The target is a response regulator transcription factor from Comamonadaceae.

Target sequence: MKQRVFLAEDLSRMRGLLVDLFSSTGDFQVVGTACTEQEAERWLASHGDEWDLAIIDLVLDEGSGTNVVKRARQKNYGGVVAVLASCVTENLREHCYALGADTVFDEAETGRFLLWLGKVGADLPAPPGPGARVLPAVRA

Starting minibinder sequence: METRKERIDRKAINYYRLFAEYLLIKIKALDDDNPEKKKELKEELKKRYKEFKEDFPNVKEAFEKFYKEVLKELDN

A model of the two together, with the target as the first chain:
Amino acid sequence: MKQRVFLAEDLSRMRGLLVDLFSSTGDFQVVGTACTEQEAERWLASHGDEWDLAIIDLVLDEGSGTNVVKRARQKNYGGVVAVLASCVTENLREHCYALGADTVFDEAETGRFLLWLGKVGADLPAPPGPGARVLPAVRA
Amino acid sequence: METRKERIDRKAINYYRLFAEYLLIKIKALDDDNPEKKKELKEELKKRYKEFKEDFPNVKEAFEKFYKEVLKELDN
């Protein structure tokens, strides 16, 4: 059964390439995309927990990707939330974890991202109870 | 320090690298029993290389340099 992916990425060329990457895996299916925080909010409001993995860029055309992380976690505490962003600092990682991200990758960390993605495709963890999620344990 | 255009250009390189590394993994996992699938994946690598090189001309040389490495991996 394919994992359902929600993708928040504002740049059409990058978004298309990620869609192609996921559709070529056999393990994933992109079920929604958003270019802005507002689009992401609408999609998440309409689809709730109808996704297994969210890939979120922190820099969107309009709005903030960190707000998208927060919303994704609010709508689906069992889904896997990953940030894929530029110039990731430790302060940024900690902020994203506090908002509900499971992992944060710098876009240059391609090998770490791919290794992690292979594990997620085979082994998405069951969620802990509400408020019990321990987020920093899975980092590449 | 980095302009938005510079960030977008660097992002384009990193996204193509991600895609290429993934497809190289898939190609290496296919044995000689799947030549048509290997060809399809190699064509996708080339197609996306050409698209990104054209769309992000300020980093054309970086794409060309990286694609030479992709070709070396495909020959192994």
């Amino acid at each position: 059964m394919k994992q359902r992916v929600f993708l928040a990425e504002d740049l059409s060329r990058m978004r298309g390439l990620l869609v192609d990457l996921f559709s070529s895996t056999g393990d994933f299916q992109v079920v929604g995309t958003a270019c802005t925080e507002q689009e992401a909010e609408r999609w998440l409001a309409s689809h709730g927990d109808e996704w297994d993995l969210a890939i979120i860029d922190l820099v969107l055309d309009e709005g903030s990707g960190t707000n998208v992380v927060k919303r994704a976690r609010q709508k689906n505490y069992g889904g896997v939330v990953a940030v894929l962003a530029s110039c990731v600092t430790e302060n940024l990682r900690e902020h994203c974890y506090a908002l509900g991200a499971d992992t944060v990758f710098d876009e240059a960390e391609t090998g770490r991202f791919l290794l992690w993605l292979g594990k997620v495709g085979a082994d998405l963890p069951a969620p802990p109870g509400p408020g019990a999620r321990v987020l920093p344990a899975v980092r590449a | 320090m980095e302009t938005r255009k510079e960030r977008i250009d660097r992002k384009a390189i990193n996204y193509y690298r991600l895609f290429a590394e993934y497809l190289l993994i898939k190609i290496k996992a296919l044995d000689d029993d799947n030549p048509e699938k290997k060809k399809e994946l190699k064509e996708e690598l080339k197609k996306r290389y050409k698209e990104f090189k054209e769309d992000f001309p300020n980093v054309k040389e970086a794409f060309e340099k990286f694609y030479k490495e992709v070709l070396k991996e495909l020959d192994n």

All structures and binding outcomes here are computed predictions, not experimental measurements.

## Design 1: Phe56Leu

Phe56Leu alters a binder loop residue whose ring rests against the target's Arg13 and Met14. The design comes out behind the starting binder in the prediction, and the edit is dropped. Leu56 makes no consistent contact with the target, although the binder's Ala12 and Asp55 now touch Met14 and Arg13, respectively. Leucine probably lacks the reach and flat face needed to cover these long side chains.

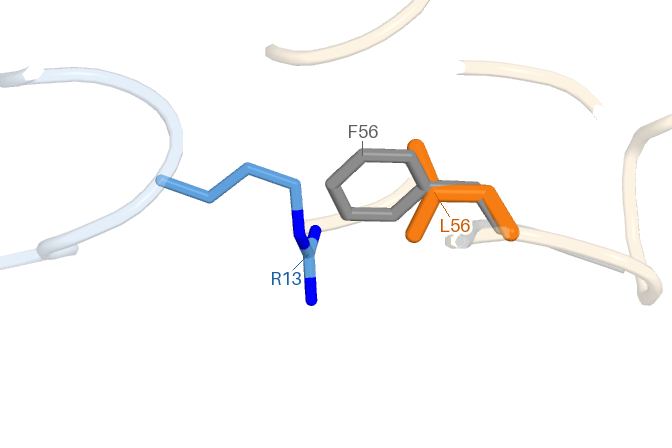
Phe56Leu beside target Arg13, with the old binder laid onto the new pose, the old side chain in gray, the new one in orange and the target in blue. In every panel, a dashed line is a polar contact in that particular model; the text counts only contacts that most of the models share.

## Design 2: Leu18Lys

Leu18, on the binder's first helix, nestles among target Leu21, Thr110, Phe113 and Leu114. With Leu18Lys, the prediction puts the design behind, so leucine stays. The lysine keeps Thr110 and Phe113 but loses the target leucines, and the binder shifts, its Arg7 and Arg10 forming salt bridges to target Asp10 and Glu107. A charged side chain is likely a poor match for this largely hydrophobic patch.

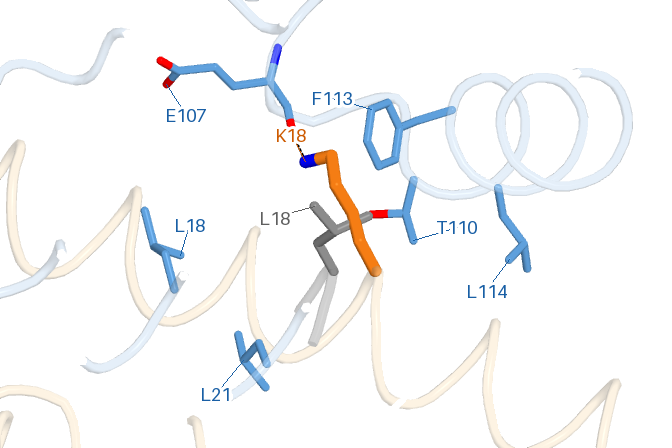
Binder edit Leu18Lys with target Leu18, Leu21, Glu107, Thr110, Phe113 and Leu114.

## Design 3: Glu21Asp

Glu21Asp shortens a first-helix side chain that hydrogen bonds to target Thr110. The result is about level with the best design so far in the prediction, and the edit is not adopted. Asp21 makes the same hydrogen bond, and binder Tyr22 gains one to target Ser24. Either acid seems able to reach the threonine in this setting.

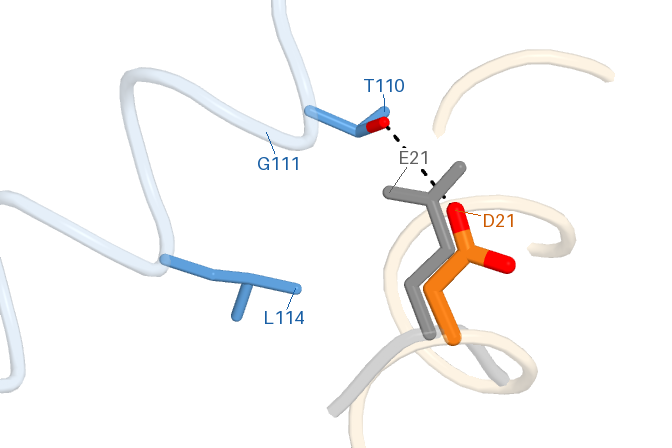
Glu21Asp near target Thr110, Gly111 and Leu114.

## Design 4: Phe52Glu

On the binder's second helix, Phe52Glu replaces a ring lying against target Arg13 and Leu17. This design comes out behind in the prediction and is set aside. Glu52 forms a salt bridge with Arg13 but no longer touches Leu17. Salt bridges elsewhere rearrange, with binder Arg4, Arg7 and Arg10 gaining partners while Lys11 loses target Asp10. The new charge pairs apparently do not make up for the lost nonpolar surface.

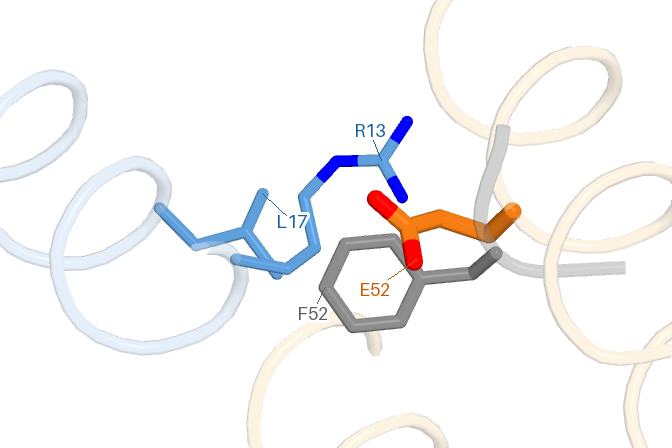
Phe52Glu with target Arg13 and Leu17.

## Design 5: Glu21Asp and Phe56Leu

Glu21Asp and Phe56Leu are combined, changing both the binder's hydrogen-bond partner for target Thr110 and its ring against target Arg13 and Met14. In the prediction the pair comes out far behind, and neither is kept. The binder cannot be placed reliably on the target, so contacts offer no explanation. The shorter acid, tolerated alone, may be less acceptable once the loop contact is also weakened.

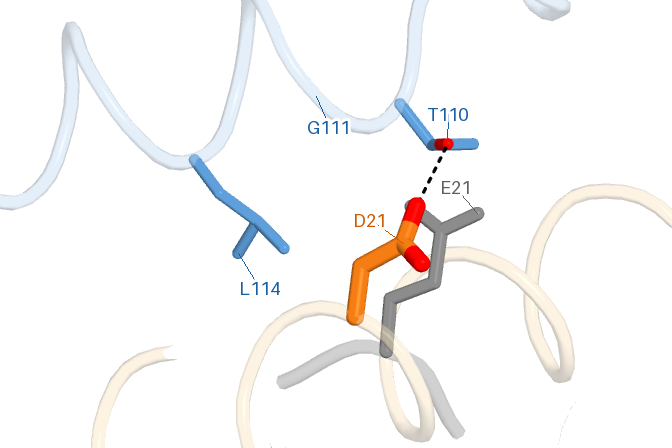
The Glu21Asp edit of this pair, with target Thr110, Gly111 and Leu114.

## Design 6: Ile8Leu and Leu18Met

Ile8Leu and Leu18Met both lie on the first helix, where Ile8 touches target Leu11 and Leu18 meets target Leu21, Thr110, Phe113 and Leu114. The design falls behind in the prediction, leaving the starting binder as the best design so far. Both new residues keep the same partners, though binder Phe19 loses contact with target Asp20. A subtler difference in side-chain fit may be responsible, but the cost cannot be assigned to either edit.

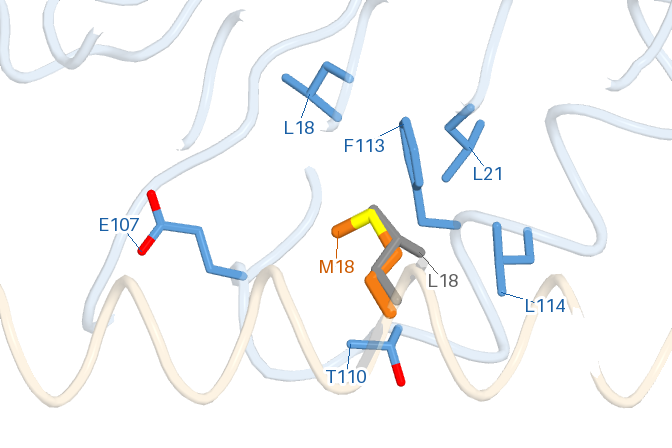
Binder edit Leu18Met among target Leu18, Leu21, Glu107, Thr110, Phe113 and Leu114.

## Design 7: Lys11Tyr

Lys11Tyr replaces a first-helix lysine that forms salt bridges with target Glu9, Asp10 and Asp57 and lies along Leu11, Met14 and Glu107. The prediction places this design far behind, and lysine is retained. No dependable binding arrangement emerges. A bulky, neutral ring presumably cannot stand in for a flexible positive side chain in such an acidic cluster.

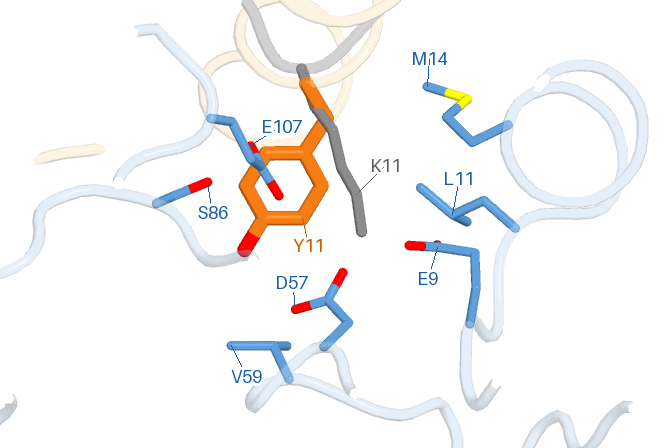
Lys11Tyr laid onto the earlier design's pose, with target residues including Glu9, Leu11, Met14, Asp57 and Glu107.

## Design 8: Phe19Tyr

Phe19Tyr adds a hydroxyl to a first-helix ring that contacts target Leu17, Asp20 and Leu21. It comes out ahead in the prediction and becomes the best design so far. Tyr19 keeps those partners, while nearby binder Tyr22 gains hydrogen bonds to the side chain and backbone of target Ser24. The added hydroxyl has no modelled hydrogen bond to the target, so the benefit may be indirect, through a small change in how the helix sits.

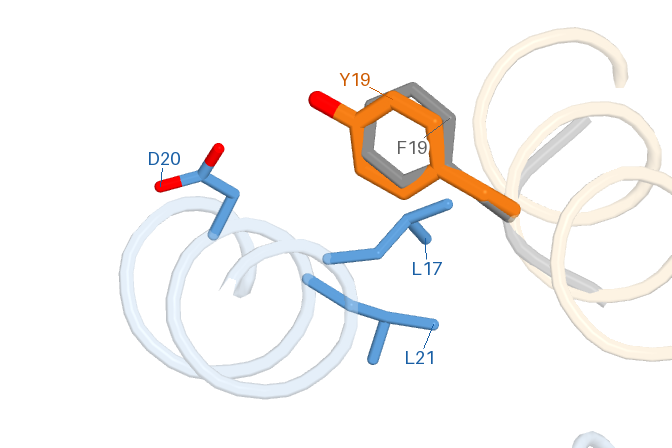
Phe19Tyr against target Leu17, Asp20 and Leu21.

## Design 9: Phe52Trp

With Tyr19 in place, Phe52Trp enlarges the second-helix ring that touches target Arg13 and Leu17. The prediction puts this design ahead, and the edit is carried forward. Trp52 preserves those contacts and also reaches target Met14. The broader indole probably covers more of this surface, consistent with the setback when glutamate replaces the ring.

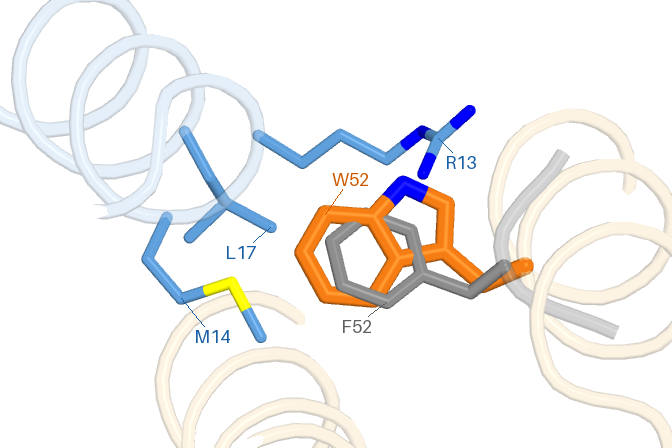
Phe52Trp with target Arg13, Met14 and Leu17.

## Design 10: Tyr15Phe

Binder Tyr15, on the first helix, hydrogen bonds to target Glu9 and rests against target Met14, Leu18 and Glu107. Tyr15Phe, which removes its hydroxyl, comes out far behind in the prediction and is not kept. The ring holds its packing, but the bond to Glu9 disappears, and binder Tyr22 stops packing against target Ser24. These losses may matter in this particular sequence, though they do not establish that the hydroxyl alone accounts for so large a drop.

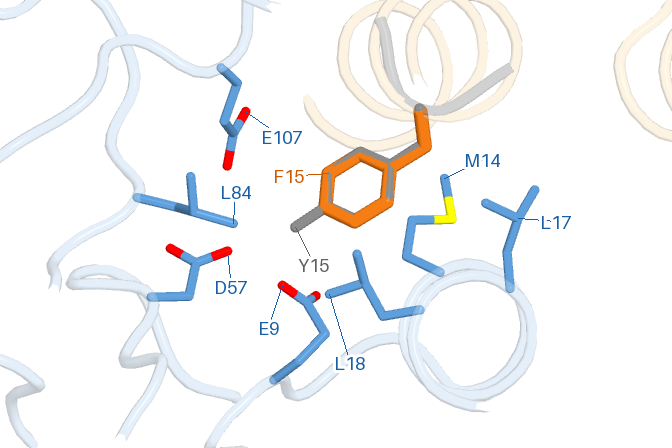
Tyr15Phe with target Glu9, Met14, Leu17, Leu18, Asp57, Leu84 and Glu107.

## Design 11: Arg7Tyr and Arg48Leu

Arg7Tyr changes a first-helix residue touching target Val59, and Arg48Leu changes a second-helix residue salt-bridged to target Asp20. Together they come out ahead in the prediction, and both join the best design so far. Tyr7 stays against Val59, whereas Leu48 gives up the salt bridge and only grazes target Leu17. Binder Arg4 gains a salt bridge to target Asp10, and Trp52 loses target Met14. Tyrosine may suit the nonpolar valine better, or removing Arg48 may ease repulsion from target Arg13, its neighbor in the starting complex. Neither edit is tested alone, so neither can be given the credit.

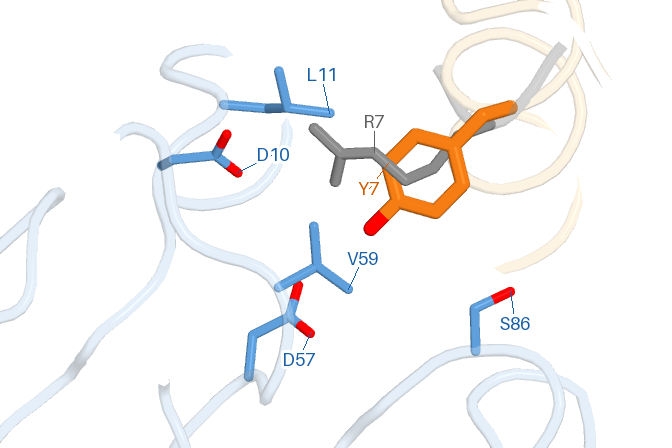
Arg7Tyr with target Asp10, Leu11, Asp57, Val59 and Ser86.

## Design 12: Tyr15Phe

Tyr15Phe is now made in the binder carrying Tyr7 and Leu48, where Tyr15 hydrogen bonds to target Glu9 and touches target Met14, Leu17, Leu18 and Glu107. The two designs come out roughly even in the prediction, and tyrosine stays. Phe15 loses the Glu9 bond and the Leu17 contact but keeps the rest. The hydroxyl's value appears to depend on the surrounding sequence, and the contacts do not explain the difference from design 10.

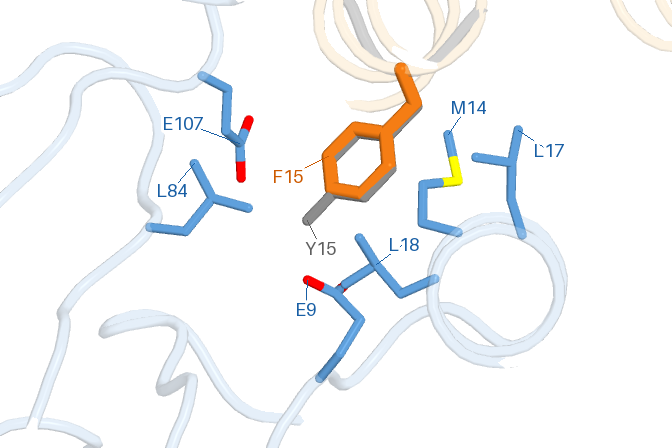
Tyr15Phe with target Glu9, Met14, Leu17, Leu18, Leu84 and Glu107.

## Design 13: Glu21Ala

Glu21Ala trims the binder side chain that hydrogen bonds to target Thr110 down to a methyl group. The design lands far behind in the prediction and is discarded. Ala21 only brushes target Thr110 and Leu114. Since aspartate alone preserves both the hydrogen bond and the predicted standing, loss of this polar contact is the likely cause.

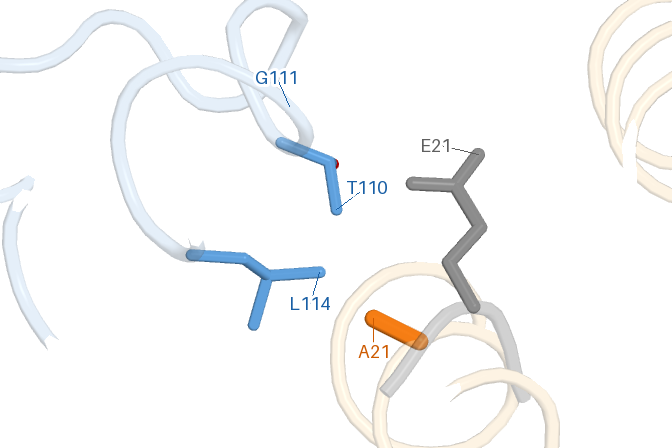
Glu21Ala beside target Thr110, Gly111 and Leu114.

## Design 14: Glu21Leu

Glu21Leu swaps the same partner of target Thr110 for a nonpolar residue of similar size. In the prediction it comes out far behind, so glutamate remains. The binder's placement is too uncertain for contacts to be read. Taken with the alanine result, this suggests that bulk cannot substitute for a group able to accept a hydrogen bond.

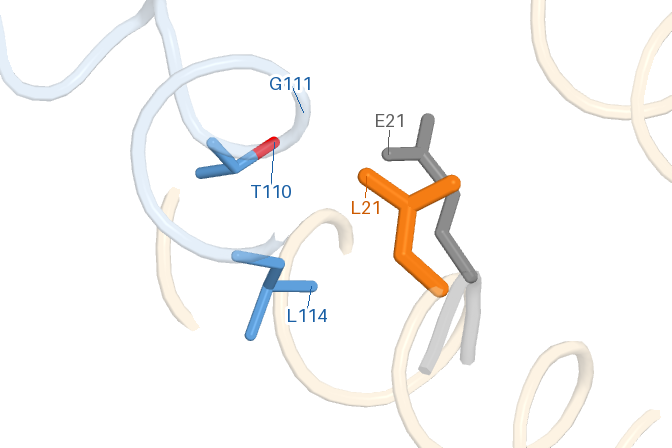
Glu21Leu near target Thr110, Gly111 and Leu114.

## Design 15: Tyr19Asn

Tyr19Asn puts a small amide in place of the binder ring spanning target Leu17, Asp20 and Leu21. This design comes out far behind the best design so far in the prediction, and tyrosine is kept. Asn19 reaches only Leu17, and binder Tyr22 loses a hydrogen bond to the backbone of target Thr25. The position probably needs the broad surface that phenylalanine and tyrosine both supply.

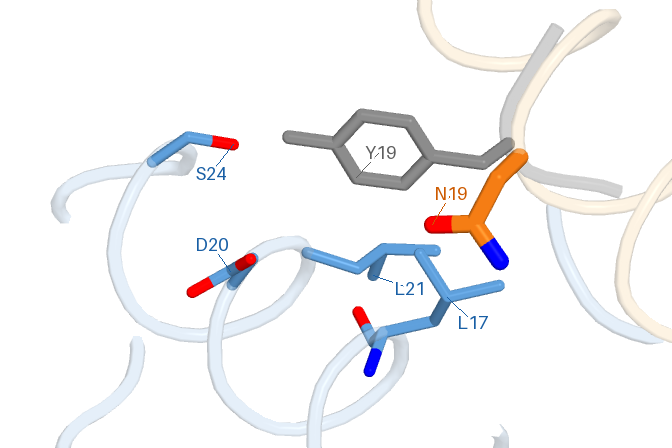
Tyr19Asn with target Leu17, Asp20, Leu21 and Ser24.

## Design 16: Ala12Trp

Ala12Trp introduces a large ring at a first-helix position that makes only glancing contact with target Met14. The prediction leaves it far behind, and the edit is dropped. No reliable bound structure results. Alanine likely occupies a space too tight for tryptophan, which could crowd either the target or the binder's own neighboring residues.

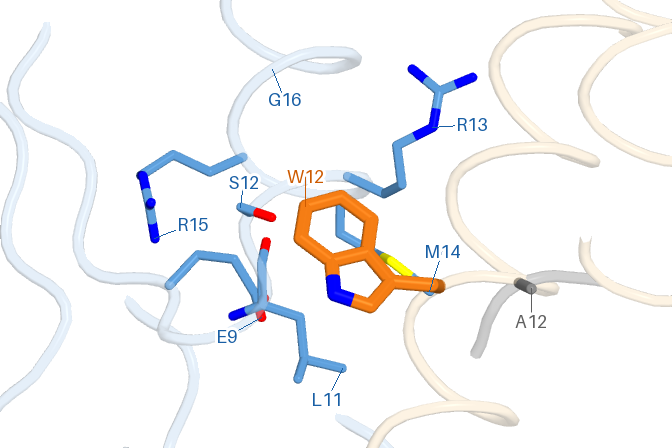
Ala12Trp laid onto the earlier design's pose, with target Glu9 and Leu11 through Gly16.

## Design 17: Asn14Lys

Asn14Lys lengthens and adds charge to a first-helix residue lying against target Glu107 and Ala108. It comes out far behind in the prediction and is not adopted. The modelled placement is unreliable, so any explanation is tentative. Although a nearby glutamate might seem to invite lysine, a compact, neutral side chain may fit this target loop better.

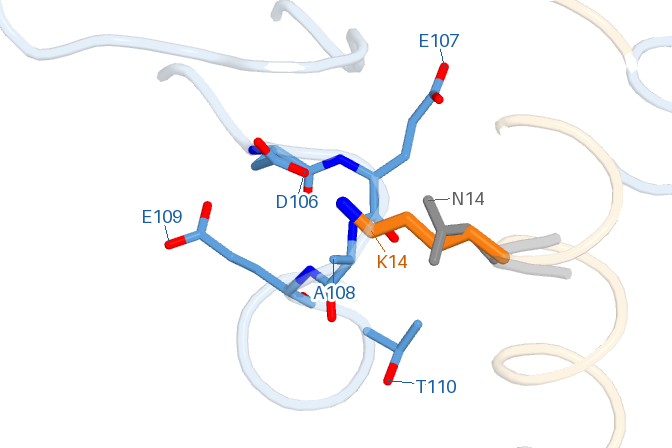
Asn14Lys laid onto the earlier design's pose, with target Asp106 through Thr110.

## The final design

Design 11 is the best overall and comes out far ahead of the starting binder in the prediction. It carries Arg7Tyr, Phe19Tyr, Arg48Leu and Phe52Trp, and its interface is modelled with confidence.

Final sequence: METRKEYIDRKAINYYRLYAEYLLIKIKALDDDNPEKKKELKEELKKLYKEWKEDFPNVKEAFEKFYKEVLKELDN

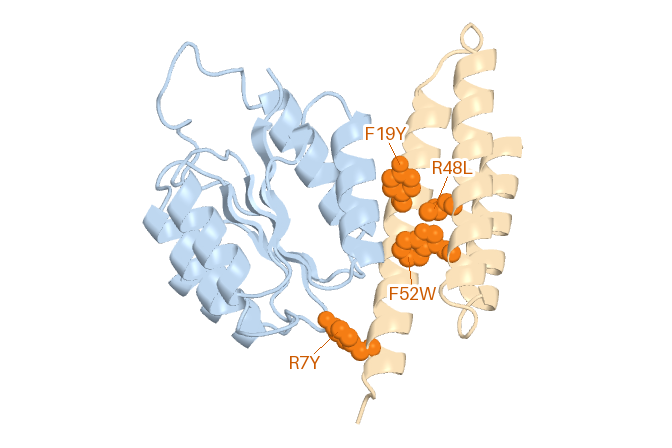
The whole final complex, with the target in pale blue, the binder in pale orange and side chains that differ from the start as orange spheres.

## What the predictions favor

The binder's first helix carries most of the interface. The predictions favor lysine at position 11, which in the final design forms salt bridges with target Glu9, Asp57 and Glu107, and leucine at 18, against target Leu21, Phe113 and Leu114. They also favor an aromatic ring at 19, preferably tyrosine, across target Leu17, Asp20 and Leu21, and an acid at 21 to hydrogen bond with target Thr110. Tyrosine is the safer choice at 15, although its hydroxyl appears to matter in only one of the two sequences tested. Binder Tyr22 adds contacts around target Ser24 and Thr25 but is never varied.

Around target Arg13, Met14 and Leu17, the predictions prefer large aromatic side chains, with tryptophan at binder position 52 and phenylalanine at 56. The binder's unedited Glu51 and Asp55 pair with the arginine's charge. Tyr7 and Leu48 are favored as a pair.

The predictions argue against introducing lysine at binder position 14 or 18, glutamate at 52, or a bulky ring at 11 or 12. They also disfavor smaller, nonaromatic residues at 19 and 56, nonpolar residues at 21, and the combination of Ile8Leu with Leu18Met.